Mutating a minibinder against a Chitinophaga phospholipid-binding protein

The starting design is a 93-residue minibinder that meets its target with three helices and a C-terminal tail. The target is a PBP-family phospholipid-binding protein from Chitinophaga, or possibly one domain of it. The structures here are computed models, so every effect on binding is a prediction, not a measurement.

Target sequence: MLKLTDDIKKAESVLNVTSPAFGDRGEIPVKFTKDGLNVSPPLRIKRVPHGTACLAIIMDEMEAAENRRIHWLVWNIPLTHHINEHHIRDVQGMNDFGGISYAGPGAPKGLHHYHISVYALDQPLELAPGANYQELKQAMEGHVLGTGTLTGYYKSKLQ

Starting binder: LSEAIFEMLAQYWKQALVRNGADSGGDSPPPMPDPDALDPDDPSAPPEERLYRRQMRLAAERLRKQGFDFGGLTEEDRRRILELAREMARSPQ

This is the structural model for those sequences.
């Protein structure tokens, strides 16, 4: 029944993602950028759907749909409401900067906007470290119970 | 070793450290896990163990496709990779 399905989707599709380090649509502190320590920011996650087995994170910088730059991919994070800064424990994928760790805001010089999206998954993914963005999206297809996004900006001083 | 291969090897090794609880107080480094030692399709293994084994096998396949030879690590590289793997395993949530 479509109406019941819609109600479930509404309840399951809205995670609340925040950071104790900056507000939504706020400035990302230099600590979490390539101009600083280049470590991932802390996150707080609420409204996690029932049935969630694990979490995934995609941080990107969108100029246009075809020009998305991937800064951070993480998956199979055990269900939690708190993710500490410098999160390196769980499975990470290939960013667009030559590594498989968090690559913070940076070049090119100027103002850029970043989206940290958290996905609640109904099962762990069979996906090895070093997988890229398209592989992660494909693996998550059909398993996402909900999502939430924290947005930040940073005015890069490099390059 | 490229930065990406180094990081993938550390995560590969870290998964085994976390799974097996290996804690070496001595100076002898543990061996890097053999990617072919465990069958990911063994029906007698619990689902979580099969997932672990499959992830290890897939990680090894990705490393091999990028030209990495598991038999070719120097002792210095192995120690550096293990050091990063231990840091990852001890990292808080």
């Amino acid at each position: 029944m479509l109406k019941l399905t819609d109600d479930i989707k509404k309840a399951e599709s809205v995670l609340n993602v925040t950071s104790p380090a900056f507000g939504d649509r706020g400035e990302i502190p230099v600590k979490f950028t390539k101009d600083g320590l280049n470590v991932s920011p802390p996150l707080r996650i609420k409204r996690v759907p029932h049935g969630t087995a694990c979490l995934a994170i995609i941080m990107d910088e969108m100029e246009a749909a075809e020009n998305r730059r991937i800064h951070w991919l993480v998956w199979n994070i055990p269900l939690t409401h708190h993710i500490n800064e410098h999160h390196i424990r769980d499975v990470q994928g290939m960013n667009d900067f030559g590594g498989i760790s968090y690559a913070g805001p940076g070049a090119p010089k100027g103002l850029h906007h970043y989206h940290i999206s958290v996905y609640a998954l109904d099962q762990p993914l069979e996906l090895a470290p070093g997988a890229n963005y398209q592989e992660l999206k494909q693996a998550m297809e059909g398993h996402v119970l909900g999502t939430g996004t924290l947005t930040g900006y940073y005015k890069s001083k490099l390059q | 070793l490229s930065e990406a291969i180094f990081e993938m090897l550390a995560q590969y090794w870290k998964q085994a450290l976390v799974r097996n609880g290996a804690d070496s107080g001595g100076d002898s480094p543990p061996p890097m896990p053999d990617p072919d030692a465990l069958d990911p399709d063994d029906p007698s293994a619990p689902p979580e163990e099969r997932l672990y084994r499959r992830q290890m096998r897939l990680a090894a396949e990705r490393l091999r496709k990028q030209g990495f030879d598991f038999g070719g690590l120097t002792e210095e590289d192995r120690r550096r990779i293990l050091e990063l793997a231990r840091e990852m395993a001890r990292s808080p949530q």

The site is almost all loops. Binder helix 1 lies over target I100, with E7, M8 and Q11 around that side chain. Helix 2 follows target P124 through A131, with salt bridges from binder R54 to target E126 and binder R62 to target E135. Helix 3 and the tail meet target N84, I88 and R89. Each step mutates the baseline, the best design so far.

1. With Q55→M in helix 2, predicted affinity rises. The glutamine hydrogen-bonds to the backbone of target L125, while methionine instead packs against target E126 and L127. A flexible nonpolar chain seems to be worth more here than that polar contact. M55 joins the baseline.

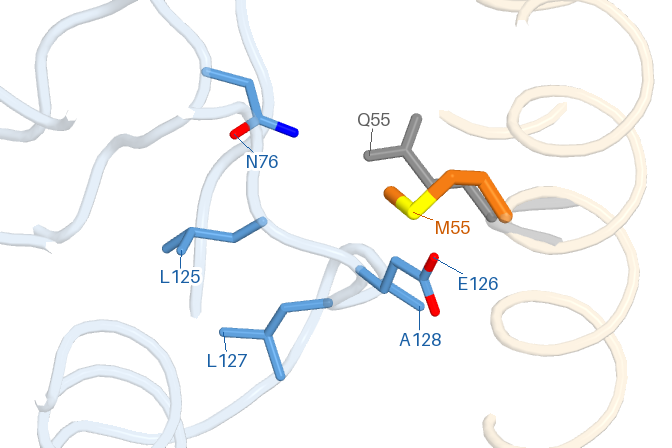
Q55→M near target L125, E126 and L127, with the old side chain in gray, the new one in orange and target residues in blue. The close-ups each come from a single predicted structure, whose polar contacts are dashed; the description keeps to bonds found in a majority of the models.

2. E7→S and P92→L together are predicted to weaken binding severely. No reliable bound arrangement emerges, so there are no new contacts to inspect. Binder E7 packs on target I100 and hydrogen-bonds to its backbone and to target S101, while binder P92 only grazes target N84 and H87. Serine may be too short, or the tail may need proline's stiffness. Neither mutation is kept.

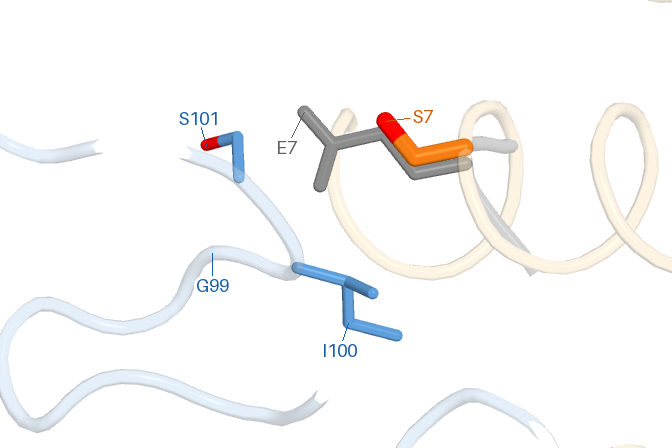
E7→S beside target G99, I100 and S101.

3. L84→R in helix 3 is predicted to be neutral. The leucine has no lasting target contact, and arginine only brushes target I88, as befits a peripheral position. Elsewhere, binder L51 gains packing on target P124 and binder E7 loses its bond to the target I100 backbone. The baseline stands.

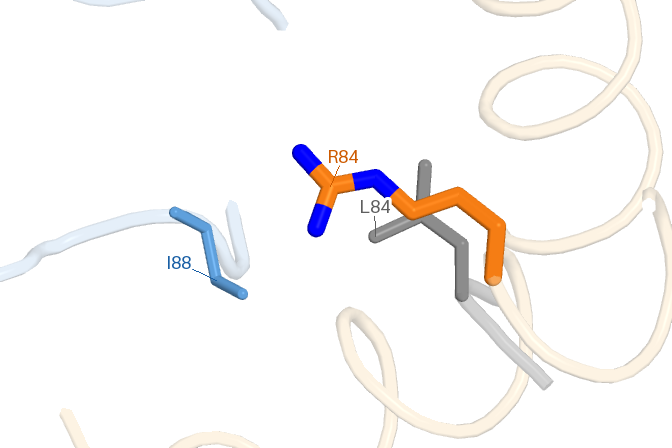
L84→R near target I88.

4. Computed binding goes down with M8→H, Q11→A and Q15→V, all in helix 1. H8 adds packing on target M94 and V15 reaches target P129, but A11 retains only target I100, giving up Q92 and P129. The binder also shifts, and its K14 switches its backbone hydrogen bond from target R89 to I88. Shrinking position 11 is a plausible cause, though it is not isolated. The set is dropped.

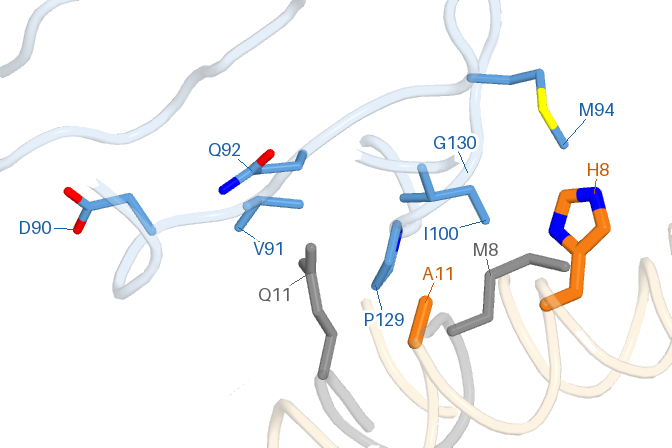
Q11→A and M8→H among target Q92, M94, I100, P129 and G130.

5. Pairing E7→Q with L84→R is expected to enhance affinity. Q7 still packs on target I100, without the glutamate's hydrogen bonds, and R84 again just skims target I88. Binder L51 and L58 gain packing on target P124 and E126, respectively. Since L84→R alone made no predicted difference, E7→Q is the likelier contributor, perhaps because an uncharged side chain is easier to bury against isoleucine. Both are carried forward.

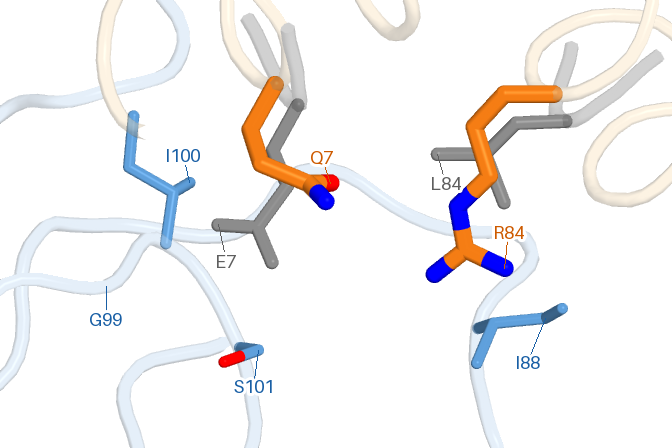
E7→Q and L84→R, with target I88, G99, I100 and S101.

6. E3→P leaves predicted affinity about where it is. Neither residue holds a contact with the target, and proline is often tolerated in a helix's first turn. The baseline keeps E3.

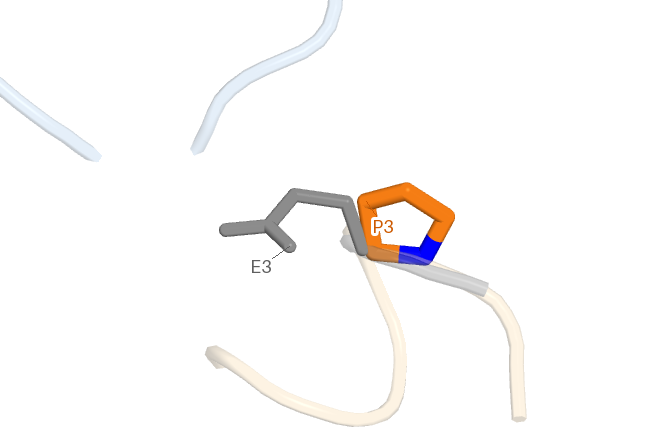
E3→P, with no target residue near enough to draw.

7. Predicted affinity falls sharply with M55→R, R62→A and P92→K, and the model finds no trustworthy placement for the binder. The set puts a charge where M55 packs on target E126 and L127, and removes the arginine that covers target G130 and A131 and pairs with E135. It also replaces the tail proline, as step 2 does. Any of these could be responsible, and all are discarded.

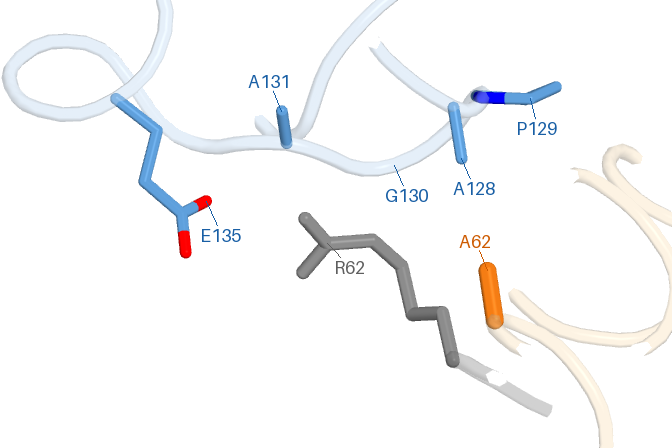
R62→A near target G130, A131 and E135.

8. On its own, A59→L in helix 2 is predicted to be strongly deleterious. The alanine sits just within reach of target A128 and P129. Leucine packs on P129, but binder M55 loses target E126 and L127, and binder L58 loses E126 too. The larger side chain probably props the helix away from the loop, so A59 stays.

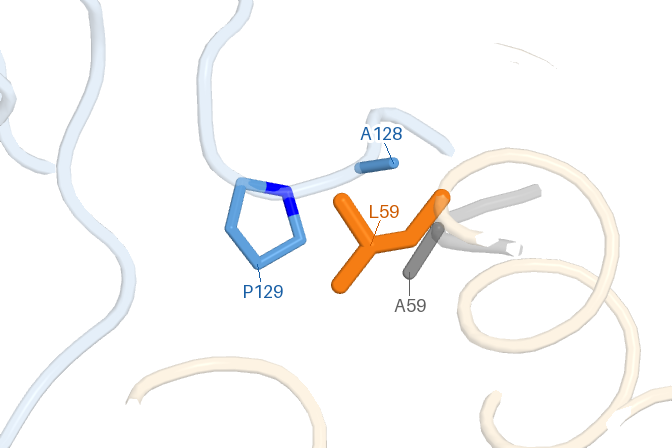
A59→L facing target A128 and P129.

9. Combining E3→P with M32→F has no clear effect on computed binding. Position 32 lies in a binder loop, and neither position engages the target steadily before or after. The baseline is unchanged.

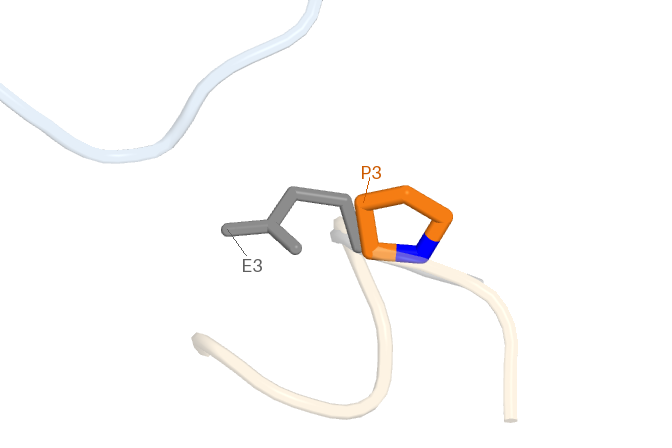
E3→P, shown without target residues because none lies close by.

10. The trio Q7→L, S91→T and Q93→M is expected to reduce affinity. L7 packs on target I100 as glutamine does. In the tail, T91 keeps the packing on target I88 but loses a backbone hydrogen bond to target R89, while M93 gains one to target N84. This near-even exchange does not explain the result, and the trio is set aside.

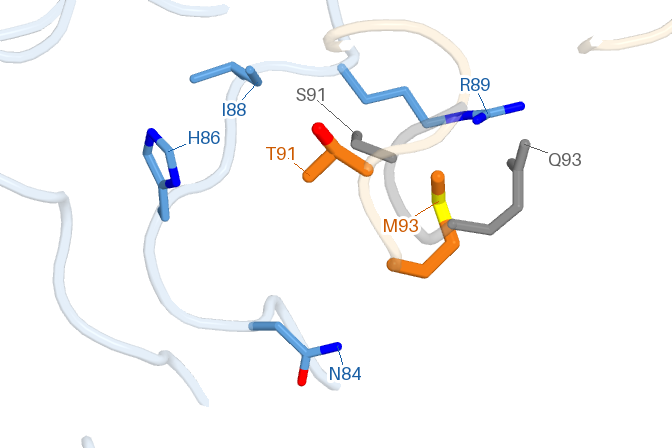
Q93→M and S91→T near target N84, H86, I88 and R89.

11. M8→L, Q11→H and M32→F are together predicted to strengthen binding. L8 stays on target I100 but lets go of G130. H11 keeps the packing on target Q92 and P129, adds I100, and moves its hydrogen bond from the backbone of Q92 to that of I100. Binder Q7 and K14 gain bonds to the backbones of target G98 and D90, respectively. F32 remains out of contact and appears neutral in step 9, so the benefit probably comes from helix 1, though positions 8 and 11 cannot be separated. All three enter the baseline.

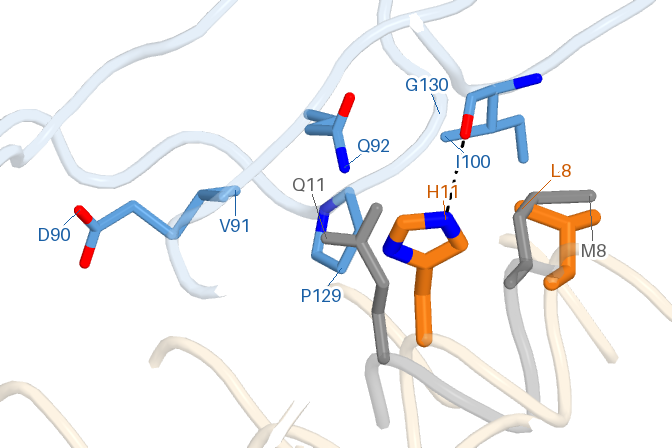
Q11→H and M8→L among target Q92, I100, P129 and G130.

12. Q7→M is predicted to be neutral. Methionine preserves the packing on target G99 and I100 but cannot make glutamine's hydrogen bonds to the target G98 and I100 backbones. Those bonds may be dispensable, or offset by greasier packing and a new contact between binder L58 and target A128. Q7 is retained.

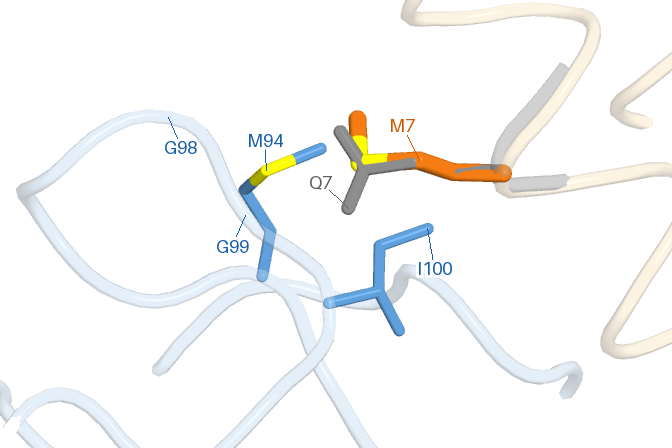
Q7→M beside target G98, G99 and I100.

13. Computed binding holds roughly level with L51→H and Q93→R. H51 rests on target P124 just as leucine does. R93 keeps a backbone pairing with target N84 and forms a salt bridge with target D90, but it loses a hydrogen bond to target P78 and approaches the like-charged target R89. Attraction and repulsion may cancel, and neither mutation is adopted.

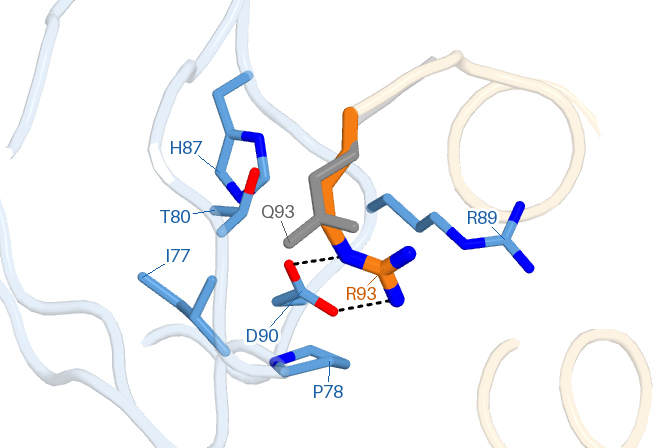
Q93→R among target P78, T80, H87, R89 and D90.

14. A59→M with E87→R is predicted to weaken binding. M59 extends alanine's contact with target P129 to include A128, while binder R62 loses its packing on target G130. Binder position 87 hardly reaches target I88 with either side chain. Given step 8, crowding at position 59 is the likelier cause. The baseline stays as it is.

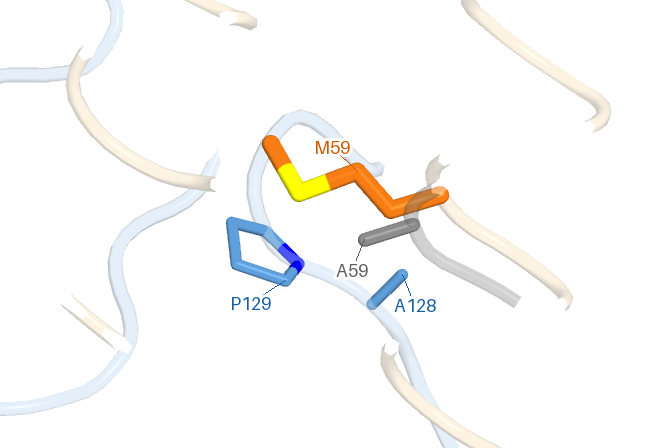
A59→M against target A128 and P129.

15. After E87→L, predicted affinity is essentially unchanged. Leucine, like glutamate, only grazes target I88, so the nonpolar side chain probably has little to bury. The mutation is not kept.

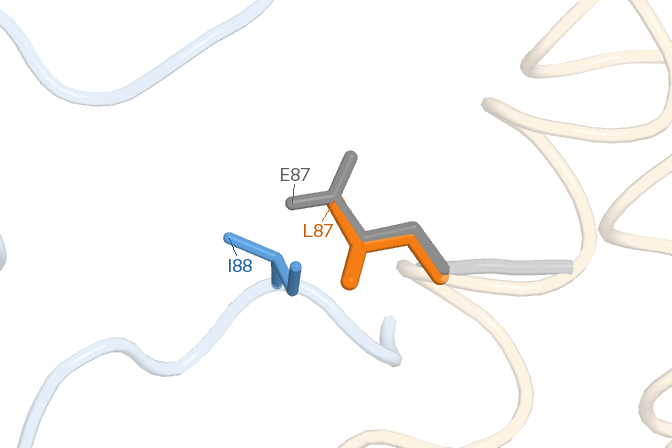
E87→L near target I88.

The best design overall comes from step 11. It carries E7→Q, M8→L, Q11→H, M32→F, Q55→M and L84→R, with a confidently modeled interface and much stronger predicted binding than the start.

Final binder: LSEAIFQLLAHYWKQALVRNGADSGGDSPPPFPDPDALDPDDPSAPPEERLYRRMMRLAAERLRKQGFDFGGLTEEDRRRILERAREMARSPQ

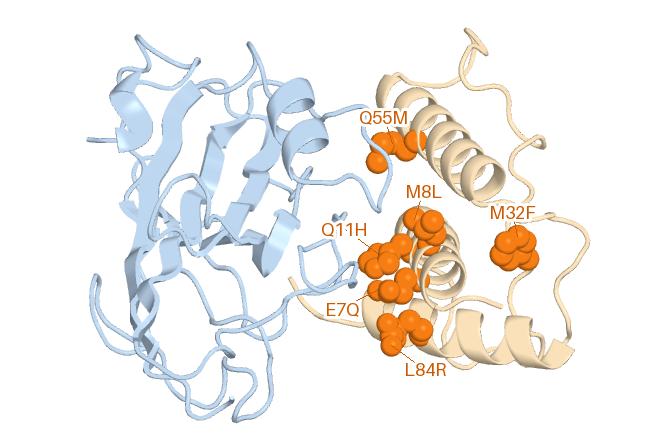
The final complex, with the target in pale blue, the binder in pale orange and side chains that differ from the start as orange spheres.

The predictions favor a binder that packs closely around target I100 and the loop from P124 to A131. In helix 1, that means a long, uncharged side chain at position 7, glutamine or methionine, with L8 and H11 as the best pairing tried and K14 bonding to the target backbone at R89 and D90. In helix 2, they favor methionine at 55 and a small alanine at 59, opposite target P129. The best model also keeps binder R54 and R62 paired with target E126 and E135, and binder M88 and the tail against target I88 and N84, though none of these is tested alone.

Bulk at binder position 59 is the clearest thing to avoid. Shrinking positions 7, 11 or 62, putting a charge at 55 and replacing P92 also call for caution, although each appears only in a combination predicted to bind less well. Binder positions 3, 32, 84 and 87 contribute little contact and seem to offer little gain.